Substitutions in a minibinder against a bacterial cyclic nucleotide-binding domain-containing protein

The starting design is a 67-residue minibinder whose two helices lie against a bacterial cyclic nucleotide-binding domain-containing protein. All structures and outcomes here come from computation, not from measurement.

Target sequence: MIDKNILKDLAYFKDLTDEQIGKIAEIANERSVSKGEYITKQGETATALYIVISGRVAVEIDLPRGRKIAIDFVEKGGFFGWSALVSPHVLTASCLSPDNTDLAELPQGPLRALLAADDTLRAAIMEMLAHLIANRLSDTRLQLSYLLGWD

Starting design: EEEEEEEEESEEEEEKKEIKREIKEILKIGGPIFKEYEEVYGPDAYTKLSDEFIEEYLEAKEFLKQL

This is the structural model for those sequences.
């Protein structure tokens, strides 16, 4: 459980009721991550959806021989770890904290139960997820276009 | 110098390959999202999705066909 006032100013939550924000706050955990630590790792089971409360997160994919590239950054108010809501619940990228970062952690089980019980909240979270995915596709496609020399 | 140039090209090809893989993985999420929208909105689900999401999803699919 976290203070719902931390959540109420998030852009993706602007259309939620105080009651709905309170329900999310009830299942959420605070998580602080030090500079250089990974929150999630590619290939692992997704166990939670995360919200950046302060700081930022780099989304990385693995390359051969231990190299990695950042394909996105998640800023304050942004979400990551959406594989927790989508089968097969396997992370396709890693998330690194390049600076000290505070997160809200929404565990998969409680989160899915909450969404199953509230269709309006489920629709809002799915709309948020759709925007997150659209932004990720746009940024990732642009990176590949750059590498291919396409304009 | 020639060896350094060949290594750089190999690393760039590795990047292209893995980024392409990530785009494909992200696109696989579309089915589950549409299914959730249908559960909430019923037969009119597609009218509730933002035009931005639909456009970006379709552009990414077309983009992959060109590779």
């Amino acid at each position: 459980m976290i203070d719902k006032n931390i959540l109420k100013d998030l852009a993706y939550f602007k259309d939620l009721t105080d009651e709905q924000i309170g329900k999310i706050a009830e299942i959420a955990n605070e998580r602080s991550v030090s500079k250089g630590e990974y929150i999630t790792k590619q290939g692992e089971t997704a166990t939670a959806l995360y919200i950046v409360i302060s700081g930022r997160v780099a989304v990385e994919i693995d390359l051969p021989r231990g190299r990695k590239i950042a394909i996105d950054f998640v800023e304050k108010g942004g979400f990551f770890g959406w594989s927790a809501l989508v089968s097969p619940h396997v992370l396709t990228a890693s998330c690194l904290s390049p600076d000290n970062t505070d997160l809200a952690e929404l565990p998969q089980g409680p989160l899915r139960a909450l969404l199953a019980a509230d269709d309006t909240l489920r629709a809002a979270i799915m709309e948020m997820l759709a925007h997150l995915i659209a932004n990720r596709l746009s940024d990732t496609r642009l990176q590949l276009s750059y590498l291919l020399g396409w304009d | 110098e020639e060896e350094e140039e060949e290594e750089e090209e190999s690393e760039e090809e590795e990047e292209k390959k893995e980024i392409k893989r990530e785009i494909k993985e992200i696109l696989k999420i579309g089915g589950p999202i549409f299914k959730e929208y249908e559960e909430v909105y019923g037969p009119d689900a597609y009218t509730k999705l933002s035009d931005e999401f639909i456009e970006e999803y379709l552009e990414a699919k077309e983009f992959l066909k060109q590779l």

The binder's long first helix begins with a glutamate-rich stretch beside target Arg65 and Arg67. Its middle lays isoleucines against target Trp82, Ile133, Leu137 and Leu144, and its far end forms salt bridges with target Arg122. The second helix runs back along a helical stretch of the target toward target Trp150. Each trial is compared with the baseline, the best design so far.

1. How does F63M/Q66R, near the end of the second helix, compare with the starting design? Prediction: It ranks better and becomes the baseline. Binder Met63 meets the same target residues as the phenylalanine (Arg141, Leu144, Ser145 and Trp150), and binder Arg66 stays against Trp150. Binder Glu59 and Ala60 now reach target Arg141 and binder Leu67 reaches target Leu148, although binder Glu15 loses its salt bridge. Flexible methionine may fit more closely, and arginine can pair well with an aromatic ring, but the two effects cannot be separated.

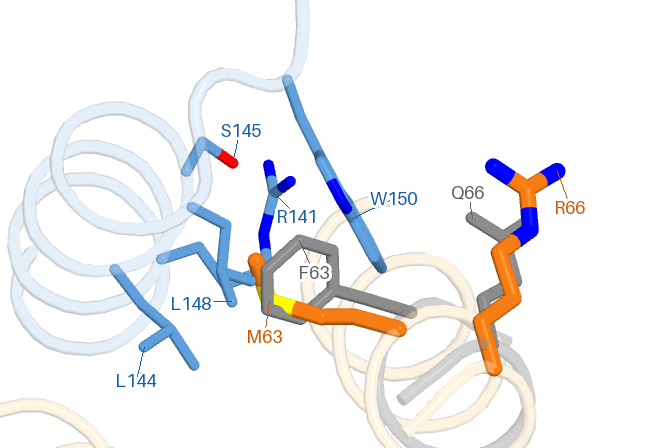
F63M/Q66R, with old side chains in gray, new ones in orange, and target Arg141, Leu144, Ser145, Leu148 and Trp150 in blue. Throughout, dashed lines are the polar contacts of just the one model drawn; the description keeps to bonds found in a majority of the models.

2. What happens when E25L/E56I makes one glutamate on each helix hydrophobic? Prediction: The variant is predicted to bind more weakly. Binder Leu25 still touches target Thr92. Binder Ile56 keeps target Leu137 and Ser138 but loses Ala134 and the salt bridge to Arg141. Binder Glu59 takes up that bridge, apparently without making up the difference.

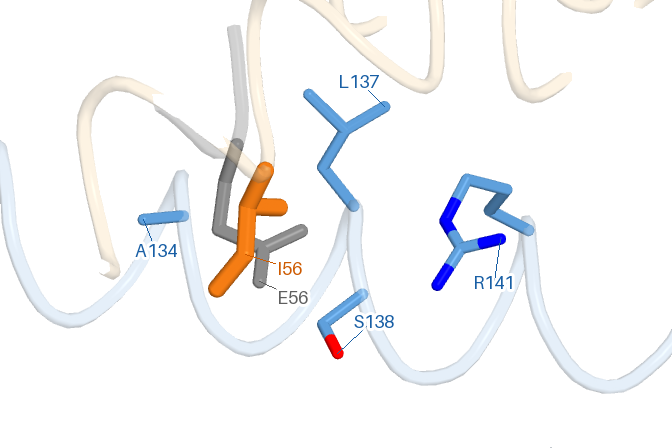
E56I beside target Ala134, Leu137, Ser138 and Arg141.

3. How does I23Y/E56V fare? Prediction: It ranks far worse. The variant cannot be placed reliably on the target, leaving only the old contacts as clues. In the baseline, binder Ile23 sits against target Thr140, Arg141 and Leu144, while binder Glu56 pairs with that same arginine. A bulky tyrosine may crowd this patch just as valine removes its charge partner.

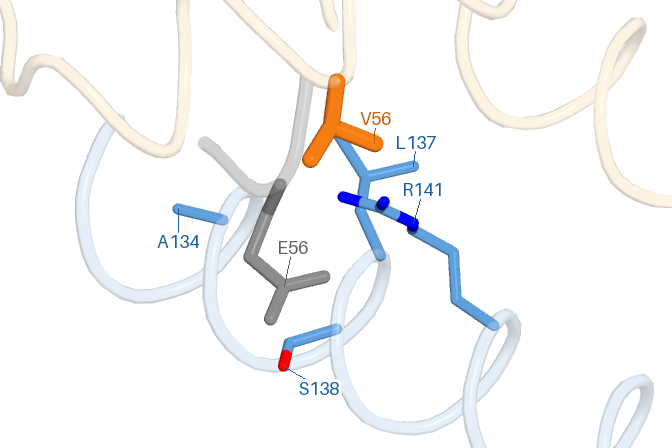
E56V with target Ala134, Leu137, Ser138 and Arg141.

4. What follows from F53L/L67A, which shrinks two hydrophobic side chains? Prediction: The design underperforms badly in silico and has no dependable placement. In the baseline, Phe53 on the binder's second helix covers target Ala130, Ile133 and Ala134, and the binder's terminal Leu67 meets target Leu148 and Trp150. Smaller residues may leave these nonpolar surfaces poorly covered, though either substitution could dominate.

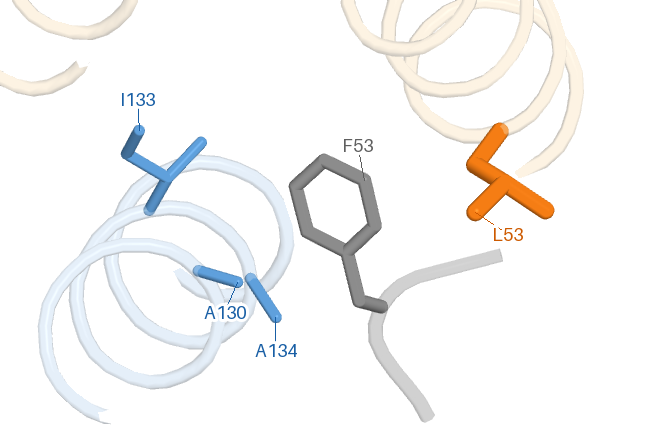
F53L laid onto the baseline's pose, near target Ala130, Ile133 and Ala134.

5. E22L/I29D removes one charge from the first helix and adds another, with what result? Prediction: Much weaker binding is expected, and the arrangement of the complex is uncertain. Binder Glu22 ordinarily lies against target Ile61 and Ile71 and hydrogen-bonds to target Thr92, a bond that leucine's side chain cannot make. Binder Ile29 nestles among target Trp82, Val86 and Ile133, where burying an aspartate would probably be costly.

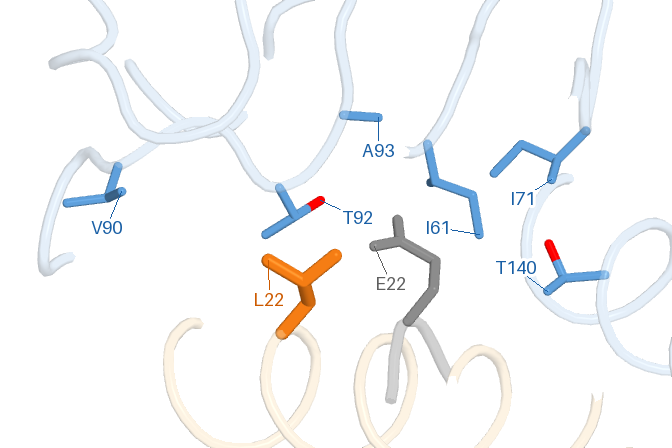
E22L overlaid on the baseline's pose, with target Ile61, Ile71, Thr92 and Thr140.

6. Where does E14Q/E18A, early in the first helix, rank? Prediction: It ranks far worse, with no trustworthy model of the complex. In the baseline, binder Glu14 touches target Pro64 and forms salt bridges with target Arg65 and Arg67, while binder Glu18 rests on target Leu63. Glutamine lacks the charge and alanine the reach, so this end of the helix may lose its anchorage.

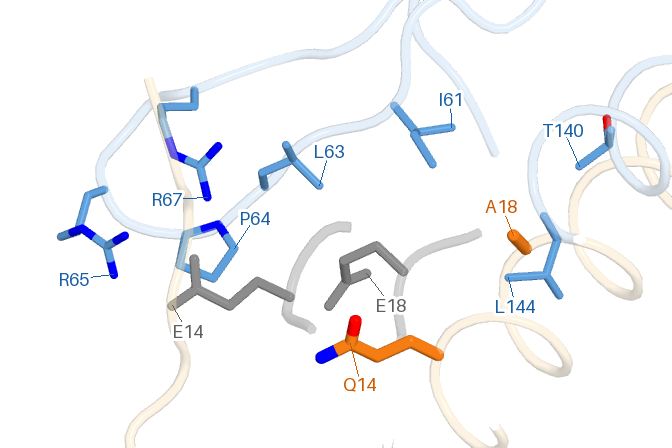
E14Q/E18A placed on the baseline's pose, near target Leu63, Pro64, Arg65 and Arg67.

7. What is the effect of E15L/L67Y? Prediction: The variant is predicted to bind far more weakly, and its position is unresolved. Binder Glu15 normally touches target Leu63 and Ile69 near the target's pair of arginines, so its charge may matter even without a salt bridge. Tyrosine might also fit less well than binder Leu67 against target Leu148 and Trp150. Neither explanation is tested alone.

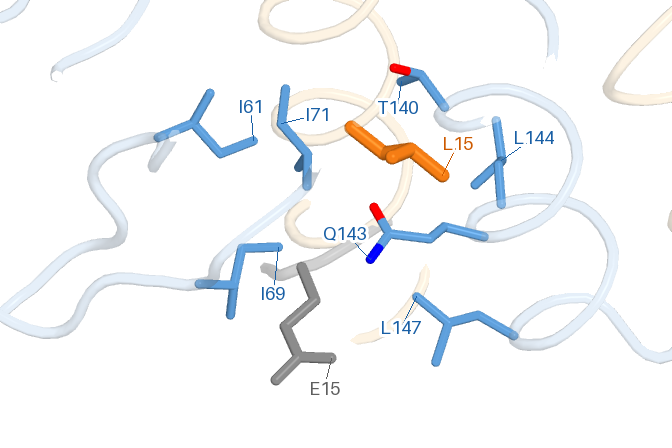
E15L laid onto the baseline's pose, with target Ile61, Ile69, Ile71, Leu144 and Leu147.

8. What does E56V do by itself? Prediction: It underperforms in silico. Like isoleucine in trial 2, binder Val56 keeps target Leu137 and Ser138 but gives up Ala134 and the Arg141 salt bridge, which again passes to binder Glu59. Binder Ile23 also loses contact with target Arg141, and binder Ile26 with target Arg136. Glutamate thus seems to suit position 56 better than these β-branched residues, which also favor helices less. The drop is smaller than in trial 3, suggesting that I23Y adds harm there.

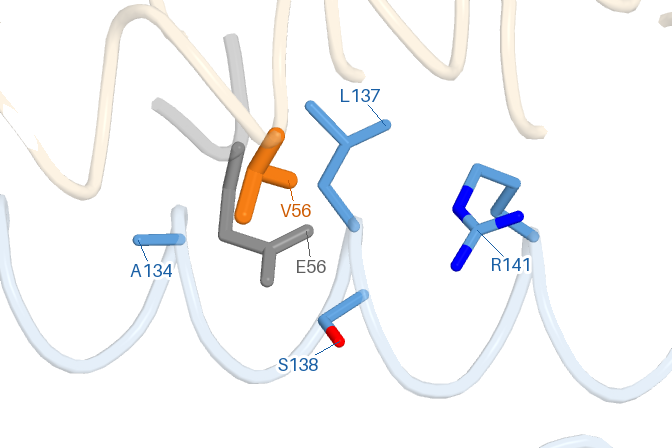
E56V next to target Ala134, Leu137, Ser138 and Arg141.

9. How does the design respond to R21Q/I29Y in the middle of the first helix? Prediction: It ranks far worse and finds no well-defined position on the target. Binder Arg21 only grazes the target in the baseline, whereas binder Ile29 sits among target Trp82, Val86 and Ile133. Crowding by the larger tyrosine is therefore the likelier cause, though R21Q may contribute.

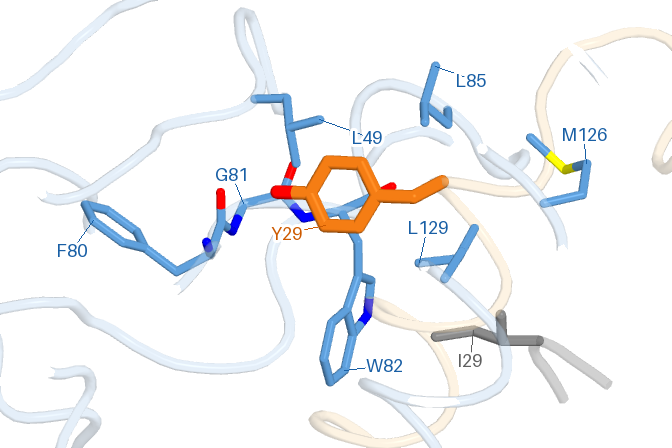
I29Y overlaid on the baseline's pose, with target Trp82, Leu85, Met126 and Leu129.

10. What comes of E18N/V40W, at widely spaced sites on the first helix? Prediction: Weaker binding is predicted. Binder Trp40 trades valine's contact with target Ala123 for target Leu115, Ala116, Arg122 and Met126, and binder Asn18 shifts from target Leu63 to Pro64. The salt bridge to target Arg67 passes from binder Glu14 to Glu15, and contacts with target Ile69 and Ile71 are lost. The tryptophan's wider reach may be outweighed by a looser fit along the target's strands.

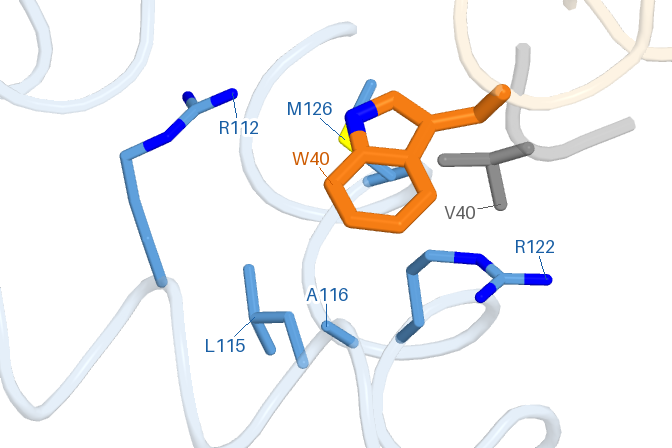
V40W, with the old binder laid onto the new pose, near target Leu115, Ala116, Arg122 and Met126.

11. How does E15D/E18R, which shortens one side chain and reverses another's charge, perform? Prediction: It underperforms by a wide margin in silico. Binder Asp15 loses target Ile69 but bridges to target Arg67, while binder Arg18 keeps target Leu63, adds Ile61 and hydrogen-bonds to the backbone of target Asp62. Meanwhile, binder Glu14 loses its bridge to target Arg67, and binder Glu22 its hydrogen bond to target Thr92. The new interactions seem to displace useful ones, and a positive charge may be unwelcome near the target's arginines.

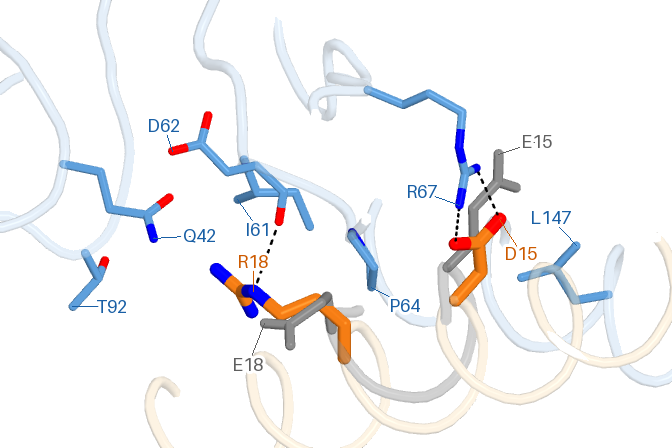
E15D/E18R with target Ile61, Asp62, Pro64, Arg67 and Thr92.

12. What does E11D/L27K do in the first helix? Prediction: The design ranks far worse, and how it would sit is unclear. In the baseline, binder Glu11 leans on target Arg67 and binder Leu27 on target Leu137. Aspartate keeps the charge with less reach, while lysine brings a charge to a hydrophobic contact. The latter looks more disruptive, but that is an inference from chemistry.

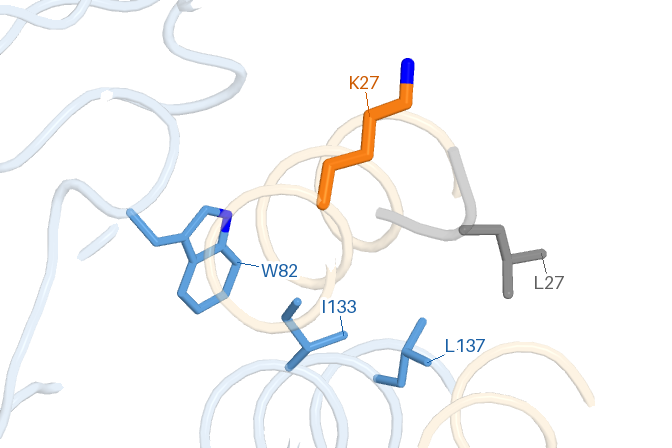
L27K placed on the baseline's pose, beside target Trp82, Ile133 and Leu137.

13. Where does I23L/I33L, which exchanges two first-helix isoleucines for their isomer, leave the design? Prediction: It outperforms the baseline in silico, and both substitutions are carried forward. Binder Leu23 keeps target Thr140 and Arg141 but leaves Leu144, while binder Leu33 keeps target Leu129 and moves from Ile133 to Ala130. Binder Tyr41 gains a hydrogen bond to target Glu127 as binder Tyr37 loses one to that residue's backbone. Leucine's different branching and greater preference for helices may help, though neither substitution can be credited alone.

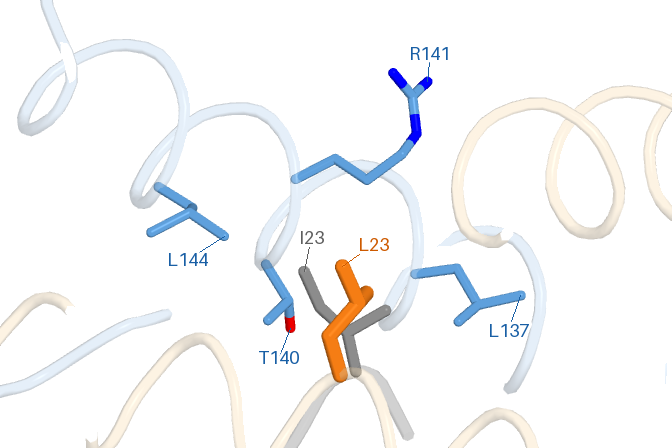
I23L among target Leu137, Thr140, Arg141 and Leu144.

14. What is the result of the single substitution E22H? Prediction: The variant is predicted to bind more tightly and becomes the baseline. Binder His22 retains the glutamate's contacts with target Ile61, Thr92 and Thr140, and hydrogen-bonds to both the Thr92 backbone and target Arg136. Nearby, binder Ile26 gains target Trp82 and Thr92, although binder Lys16 loses target Leu144. A ring that can both donate and accept hydrogen bonds appears well suited to this junction of strand, loop and helix.

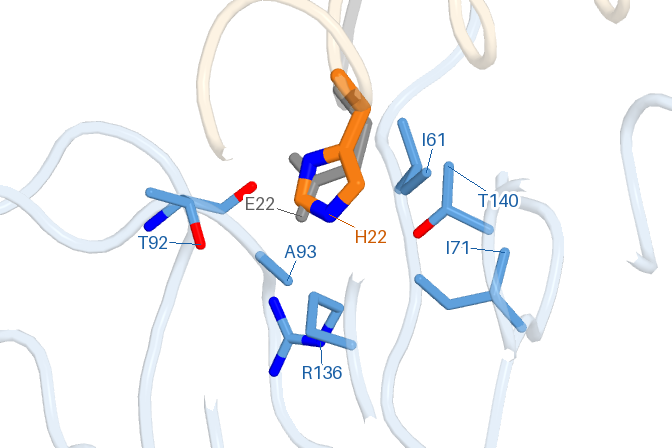
E22H with target Ile61, Ile71, Thr92, Arg136 and Thr140.

15. How does K16I/E18A, which removes two charges from the first helix, compare? Prediction: It ranks far worse. Binder Ile16 adds target Leu144 to the lysine's contacts with Leu147 and Leu148, but binder Ala18 scarcely reaches target Leu63, where the glutamate rests. Farther along, binder Glu25, Pro32 and Tyr37 lose target Thr92, Ser87 and Ala130, respectively. Less support at position 18 may unsettle the helix.

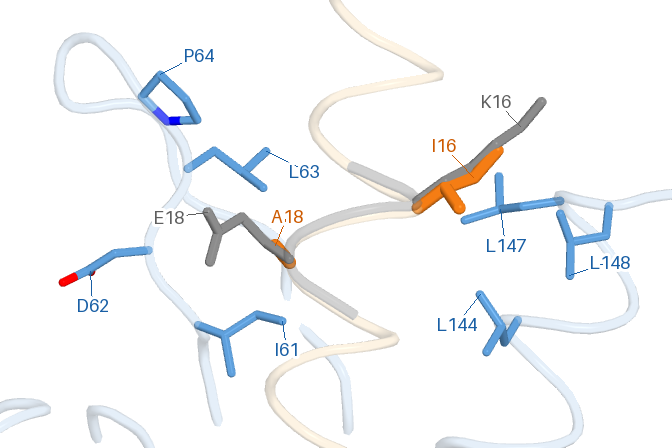
K16I/E18A near target Leu63, Leu144, Leu147 and Leu148.

16. What difference does E1S/E3A make at the binder's N-terminus? Prediction: The design underperforms in silico. Neither position touches the target consistently before or after, so the contacts do not explain the result. A change in overall charge or helix stability is possible.

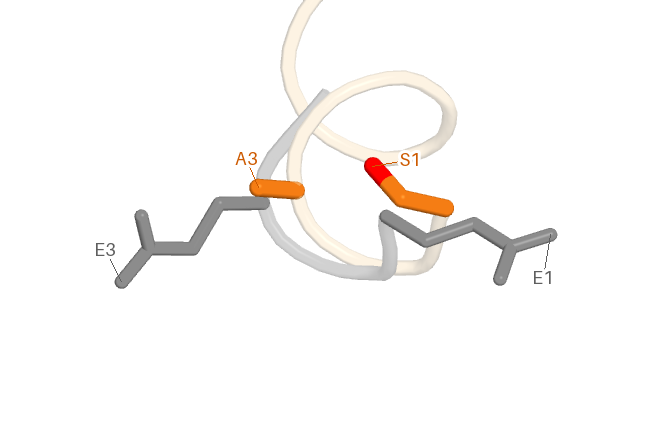
E1S/E3A, with no target residue near enough to be drawn.

17. How does K16I/I19L, on neighboring turns of the first helix, fare? Prediction: It ranks about level with the baseline, which stays in place. Binder Ile16 again adds target Leu144. Binder Leu19 keeps target Gln143 and Leu144 and exchanges Ile61 for Ile69 and Thr140, while binder Phe53 loses target Ala134. Since K16I is tolerated here, E18A looks the likelier cause of the drop in trial 15, unless I19L is compensating.

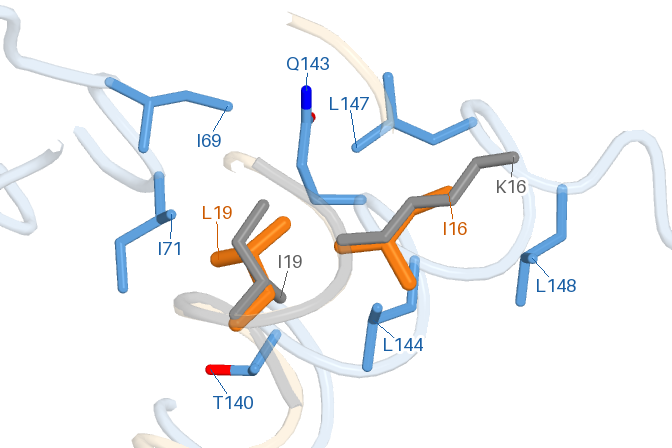
K16I/I19L beside target Ile69, Thr140, Gln143, Leu144, Leu147 and Leu148.

The best design is the one from trial 14. It carries E22H/I23L/I33L/F63M/Q66R, ranks far better than the start, and has a confidently predicted interface.

Final design: EEEEEEEEESEEEEEKKEIKRHLKEILKIGGPLFKEYEEVYGPDAYTKLSDEFIEEYLEAKEMLKRL

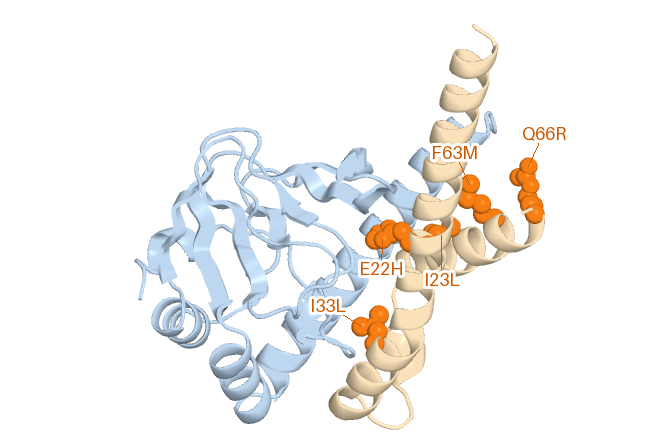
The whole final complex, with the target in pale blue, the binder in pale orange, and side chains that differ from the start as orange spheres.

Against this target, the predictions favor an aliphatic face on the binder's first helix. Binder Ile19, Leu23, Ile26, Leu27, Ile29 and Leu33 cover the target's helical surface from Leu129 to Leu144, along with its Trp82 and Val86. Leucines at binder positions 23 and 33 are favored as a pair. At the edge of this face, binder position 22 does best as a histidine linking target Thr92 and Arg136, the only gain traced to a single substitution.

Around that core, the predictions favor glutamates facing the target's arginines: binder Glu14 and Glu15 by target Arg65 and Arg67, and binder Glu56 by target Arg141. Binder Glu36 and Glu39 pair with target Arg122, though no trial tests them. Binder Glu18 also seems worth keeping against target Leu63, since every variant that replaces it ranks worse. Toward the binder's C-terminus, the favored design keeps Phe53 over target Ala130 and Ala134, and gathers binder Met63, Arg66 and Leu67 around target Trp150.

The predictions argue against valine or isoleucine at binder position 56. Less certainly, because the evidence comes from paired substitutions, they also disfavor tyrosine at binder positions 23 and 29, charge at 27 and 29, smaller side chains at 53 and 67, and the loss of acidic residues early in the first helix.